User: What is the target, and where does the nanobody sit on it?

Reply: It is a cytosolic protein from Staphylococcus, possibly a single domain of it. The site is a mostly helical surface rich in acidic side chains, with small contributions from a loop and a strand. All structures and binding effects here are computed, not measured.

User: These are the sequences, each numbered sequentially rather than by an antibody scheme.

Target: MYFEQGAVVRHKFKVDGFEFMREIAREDDHISILVSTVNNVYVTKTAVASLSDIETAEEIIKQDIYTFIEEQTDELDKIMAYFSKGWG

Starting nanobody: QVQLQESGGGLVQPGGSLRLSCAASGFSFSDYSMRWYRQAPGEEREFVAFISKKSGYTNYADSVKGRFTISRDNGKNTLYLQMNSLKPEDTAVYFCVAKNPNDGLSWGQGTQVTVSS

How do they meet?

Reply: Mainly through CDR2, which gathers around the target's Glu70 and reaches from its Gln63 to its Asp74. The binder's Arg35 in CDR1 and framework Phe47 touch the target's Gln63 and Glu59, respectively. This design is the first baseline.

User: What does K53R in CDR2 do?

Reply: It is computed to be strongly unfavorable. Lys53 rests on the target's Thr67, forms a salt bridge with Glu71 and hydrogen-bonds to Glu70 through the backbone. The mutant has no reliable pose. Since arginine keeps the charge, its bulkier tip may be the problem.

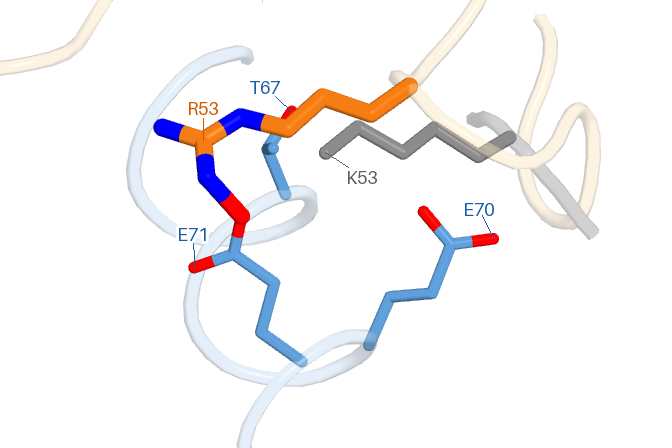
K53R near target Thr67, Glu70 and Glu71, with the old side chain gray, the new one orange and target residues blue. These views use one predicted model apiece and draw its polar contacts as dashes; the text goes by what most predictions agree on, which may be fewer bonds.

User: And G56R, in the same loop?

Reply: The calculation favors it, and it becomes the baseline. Gly56 offers only a backbone hydrogen bond to the target's Glu70. Arginine keeps that, lies against Glu70 and Thr73, and forms a salt bridge with Asp77, plausibly exploiting an acidic patch that glycine cannot reach.

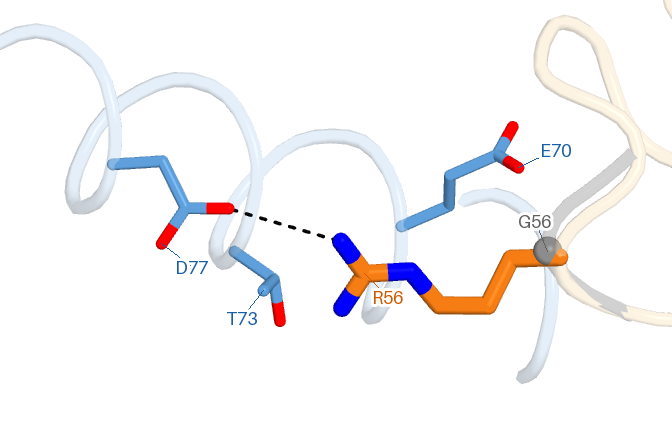
G56R with target Glu70, Thr73 and Asp77.

User: What about Y57A next door?

Reply: The modelled interface deteriorates sharply. Tyr57 hydrogen-bonds to the target's Asp16 and packs against Asp16, Tyr66, Ile69 and Glu70. With alanine no dependable pose emerges, suggesting that the ring and its hydroxyl anchor the loop.

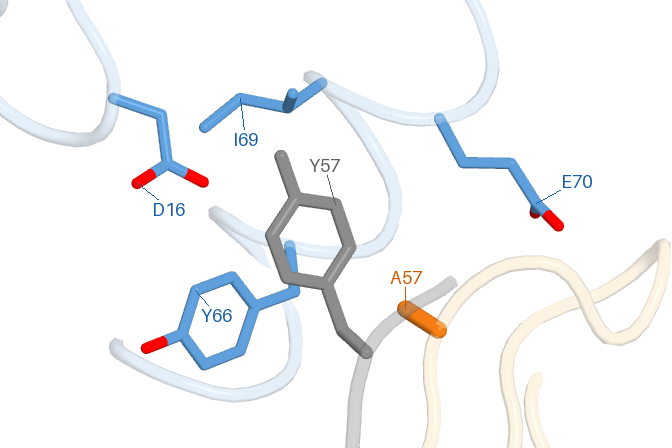
Y57A with target Asp16, Tyr66, Ile69 and Glu70.

User: Suppose S33D in CDR1 joins S52G and Y57L.

Reply: That mutant is heavily disfavored and cannot be placed with confidence. Ser33 only grazes the target's Thr67, but Ser52 hydrogen-bonds to Glu70, which a glycine cannot do without a side chain. Leucine also lacks Tyr57's hydroxyl. Their separate effects are unresolved.

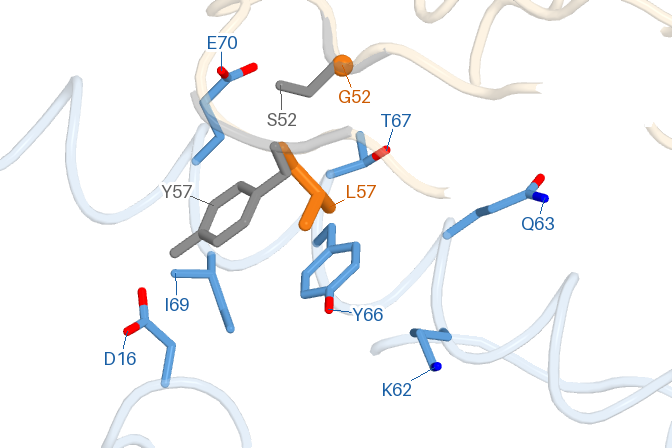
Y57L and S52G laid onto the earlier pose, near target Asp16, Tyr66 and Glu70.

User: How about S33D with R35N, plus P101S in CDR3?

Reply: The modelled interface improves, and all three carry forward. Asp33 hydrogen-bonds to the target's Thr67, despite lying near the like-charged Glu70. Asn35 preserves the bond to Gln63, and Ser101 brushes Thr67. The binder's Asn59 also gains a hydrogen bond to target Glu59. Better polar pairing may explain the gain, though no single substitution can be credited.

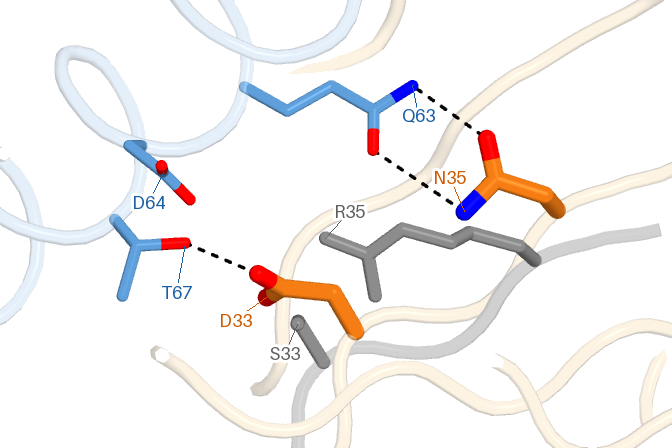
S33D and R35N with target Gln63, Asp64 and Thr67.

User: What happens with N35R, S52T and, in CDR3, K99R?

Reply: The calculation is essentially indifferent, so the baseline stays. Arg35 still bonds to the target's Gln63, and Arg99 retains lysine's salt bridge with Asp64. Thr52 keeps the Glu70 bond and adds packing on Tyr66 and Glu70, without a net benefit in this combination.

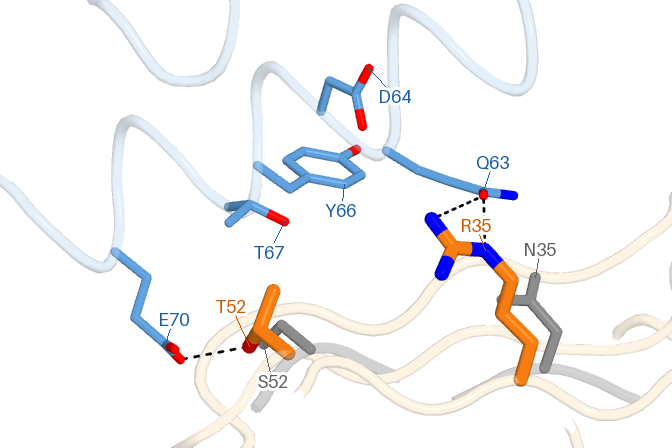
S52T and N35R with target Gln63, Tyr66 and Glu70.

User: And S52Q alone?

Reply: It is computed to be very unfavorable. Glutamine still hydrogen-bonds to the target's Glu70, and the binder's Lys54 gains a salt bridge there. However, Lys53 loses both its backbone bond to Glu70 and its salt bridge with Glu71. The longer side chain probably displaces the loop.

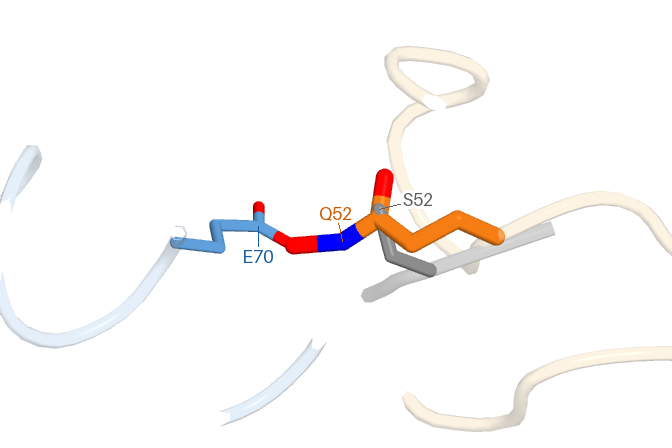
S52Q with target Glu70.

User: What do K54Y, R56Y and Y57M do together?

Reply: They are strongly disfavored, leaving no credible pose. Lys54 and Arg56 both pack on the target's Glu70 and bond to it through the backbone. The mutant removes their positive charges from an acidic surface and loses the Tyr57 ring, so several causes are possible.

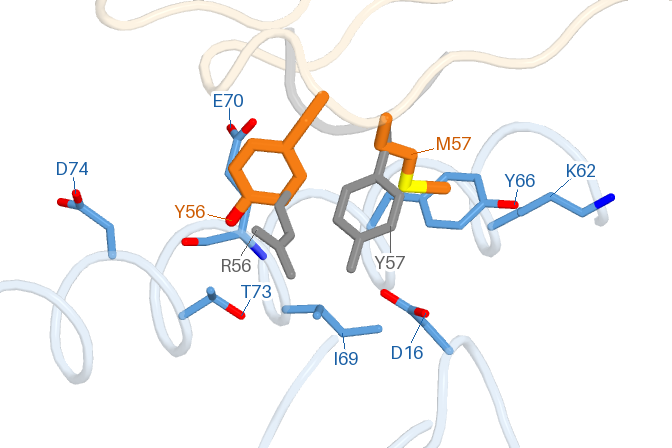
Y57M and R56Y laid onto the earlier pose, near target Asp16, Tyr66, Glu70 and Thr73.

User: What about D33G, Y57R and S101L?

Reply: The modelled interface deteriorates greatly, and the pose shifts. Gly33 and Leu101 lose touch with the target's Thr67, while Arg57 keeps only the Tyr66 contact. The binder's Lys53 and Lys54 lose their backbone bonds to Glu70. New contacts, including an Arg56 salt bridge with target Asp74, apparently cannot compensate.

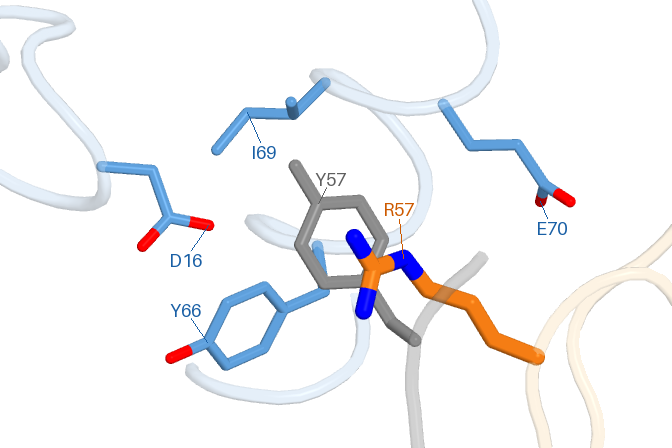
Y57R with target Asp16, Tyr66, Ile69 and Glu70.

User: How does N59Y in CDR2 fare?

Reply: The calculation disfavors it. Asn59 hydrogen-bonds to the target's Glu59, whereas tyrosine packs against Lys62 and Tyr66 instead. The polar bond seems worth more here than the added packing.

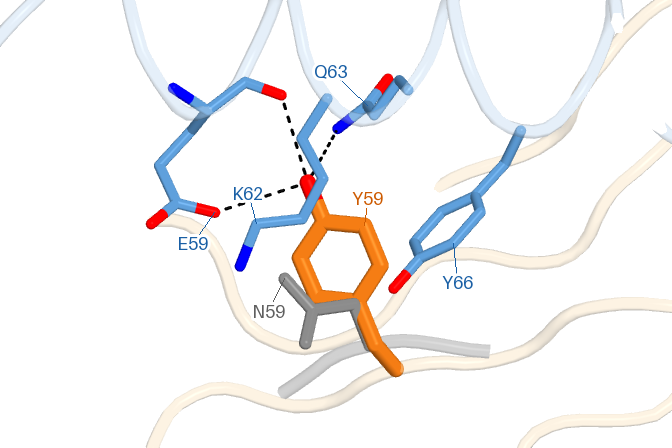
N59Y with target Glu59, Lys62 and Tyr66.

User: And S52T with N100D and L105M in CDR3?

Reply: This mutant is computed to be favorable and becomes the baseline. Thr52 keeps the Glu70 bond and packs on the target's Tyr66 and Glu70. Position 100 still makes no lasting contact, and Met105 just reaches target Ile60. The binder's Lys53 gains a hydrogen bond to Thr67, while its Lys99 and Asp103 settle against Gln63 and Ile60, respectively. S52T also appears in the earlier neutral mutant, so the credit belongs to the combination.

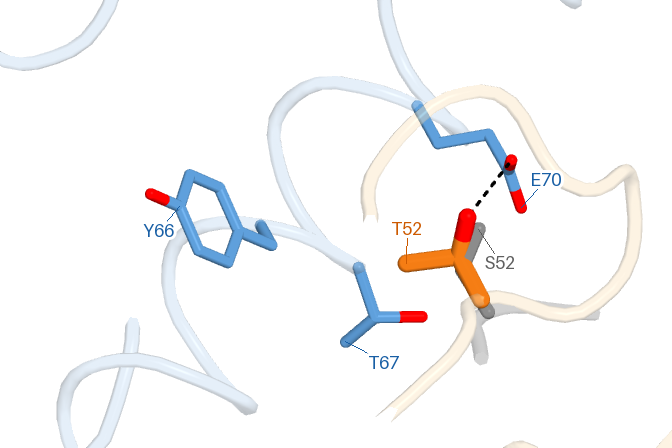
S52T with target Tyr66, Thr67 and Glu70.

User: What if F50A and Y57R in CDR2 come with D103E in CDR3?

Reply: They are heavily disfavored, with no trustworthy pose. Phe50 covers the target's Gln63 and Tyr66, so the mutant removes both aromatic rings that flank Tyr66. Glu103 also keeps a negative charge where Asp103 lies near target Asp64. Lost aromatic packing is a likely cause.

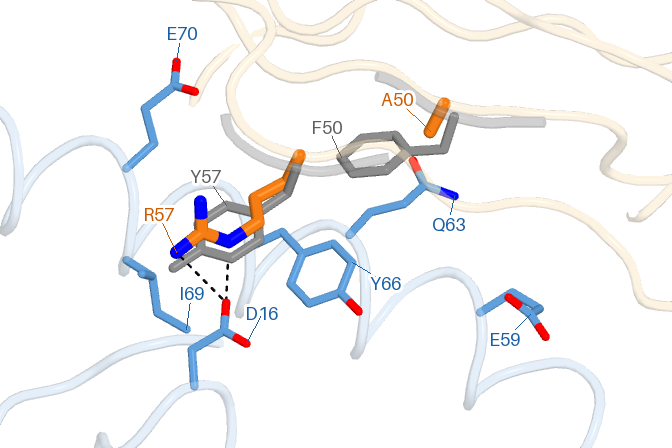
Y57R and F50A with target Asp16, Gln63, Tyr66 and Glu70.

User: What does T52Y do?

Reply: The modelled interface deteriorates severely, and the pose becomes uncertain. Thr52 sits against the target's Tyr66 and Glu70, where an aromatic ring probably has no room. That agrees with the glutamine result.

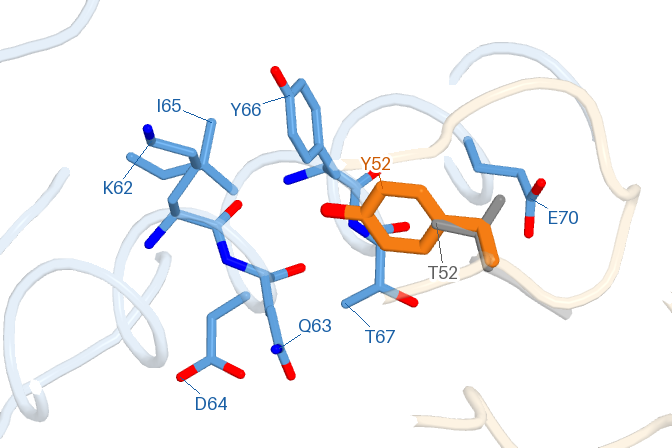
T52Y laid onto the earlier pose, near target Tyr66, Thr67 and Glu70.

User: How about F50T, T58V and N59H, all in CDR2?

Reply: The set is computed to be highly unfavorable. Thr50 keeps contact with the target's Gln63 but loses Tyr66, and Val58 gives up a light touch on Tyr66. His59 bonds to target Glu59 and Lys62 and packs on Lys62 and Tyr66, yet this may not offset losing the Phe50 ring.

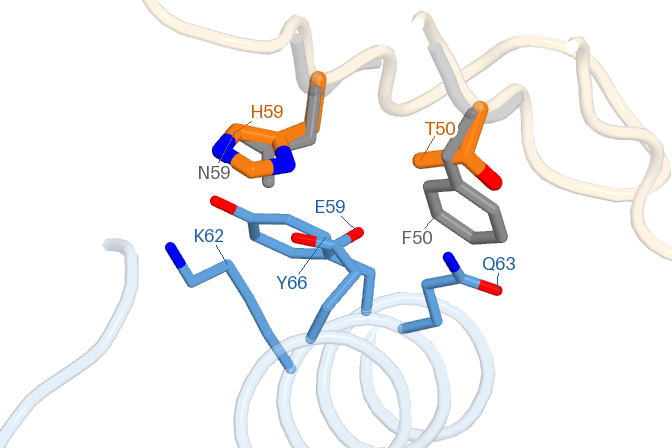
N59H and F50T with target Glu59, Lys62, Gln63 and Tyr66.

User: And T52F, Y57F and K99Y?

Reply: The calculation strongly disfavors them and finds no convincing pose. Phe52 brings bulk to a seemingly tight spot, Phe57 lacks a hydroxyl for the target's Asp16, and Tyr99 cannot form a salt bridge with Asp64. Any of these could contribute.

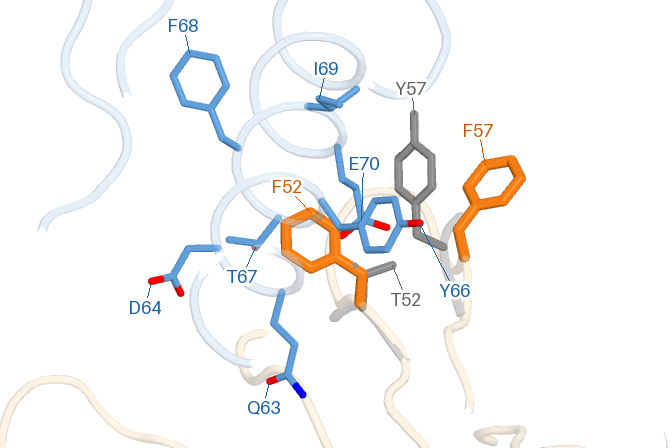
Y57F and T52F laid onto the earlier pose, near target Tyr66, Ile69 and Glu70.

User: What about R56L, Y57E and K99V?

Reply: The modelled interface deteriorates markedly, with no reliable placement. The charges that pair with the target's Asp77 and Asp64 disappear, and an acid replaces the ring beside its Asp16 and Glu70. Poorer charge matching is a plausible reason.

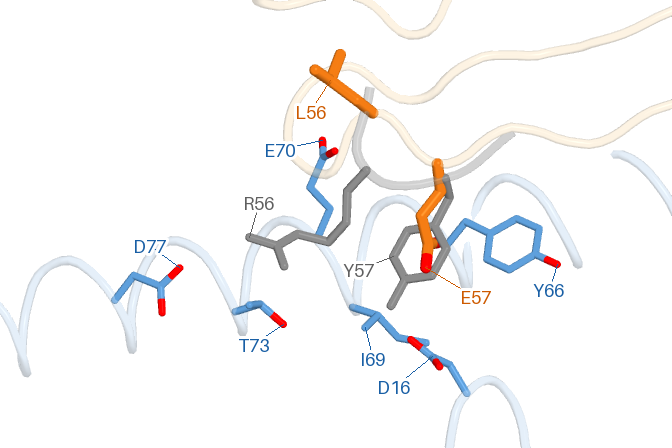
Y57E and R56L laid onto the earlier pose, near target Asp16, Glu70, Thr73 and Asp77.

User: Suppose Y57L accompanies K99E and D103K.

Reply: That is computed to be very unfavorable, again without a dependable pose. Lys103 might suit the target's nearby Asp64, but Glu99 puts a like charge in place of that residue's salt-bridge partner, and the Tyr57 ring is gone too.

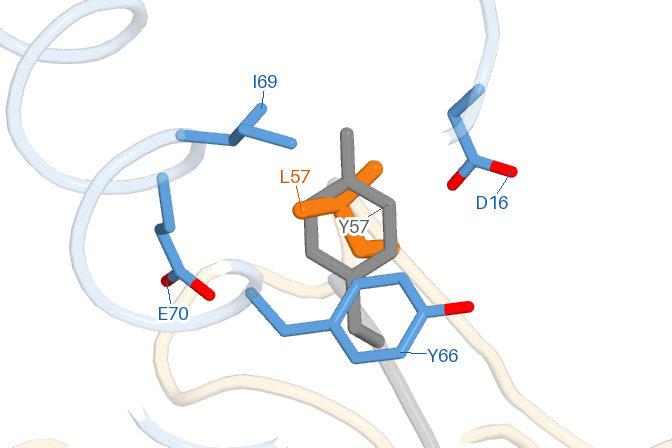
Y57L with target Asp16, Tyr66, Ile69 and Glu70.

User: What do T52S, R56M and N59M do?

Reply: The calculation disfavors them. Ser52 keeps the bond to the target's Glu70 but loses threonine's packing. Met56 still lies on Glu70 and Thr73, without the Asp77 salt bridge. Met59 trades the Glu59 hydrogen bond for broader packing. The binder's Lys53 and Asp103 also lose their Thr67 bond and Ile60 contact, respectively. Greasy contact appears a poor replacement for polar pairing.

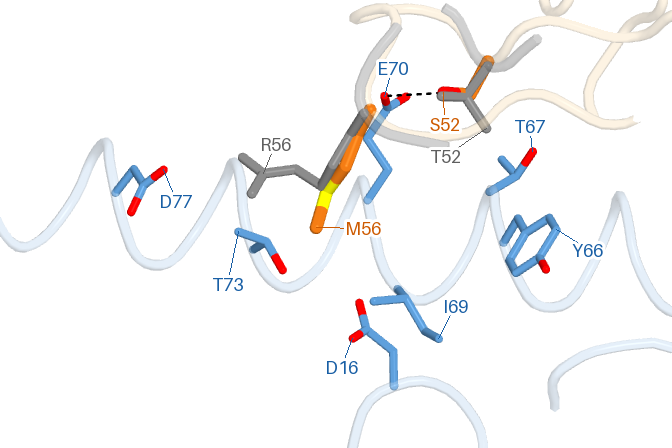
R56M and T52S with target Tyr66, Glu70, Thr73 and Asp77.

User: Which design is best overall?

Reply: The one carrying S33D, R35N, S52T, G56R, N100D, P101S and L105M. It is predicted to be far better than the start, though its interface is modelled with only moderate confidence.

Its sequence is: QVQLQESGGGLVQPGGSLRLSCAASGFSFSDYDMNWYRQAPGEEREFVAFITKKSRYTNYADSVKGRFTISRDNGKNTLYLQMNSLKPEDTAVYFCVAKDSNDGMSWGQGTQVTVSS

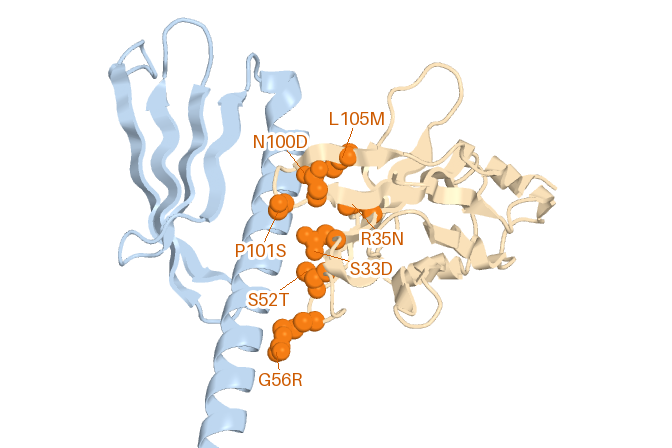
The final complex, with the target pale blue, the binder pale orange and side chains that differ from the start as orange spheres.

User: What does this target want from a binder?

Reply: The predictions favor a CDR2 loop holding the target's Glu70 through backbone hydrogen bonds and a small hydroxyl side chain, threonine or serine, at position 52. They favor positive charges facing the acids: the binder's Lys53, Lys54, Arg56 and Lys99 pair with Glu71, Asp74, Asp77 and Asp64, respectively.

The binder's Phe50 and Tyr57 supply aromatic packing around target Tyr66. Every mutant lacking Tyr57 is strongly disfavored, although only alanine isolates that position. Short polar side chains suit binder positions 33, 35 and 59, bonding to target Thr67, Gln63 and Glu59.

The predictions argue against bulk at 52, arginine at 53, removing either aromatic ring, and exchanging salt bridges or hydrogen bonds for hydrophobic contact alone.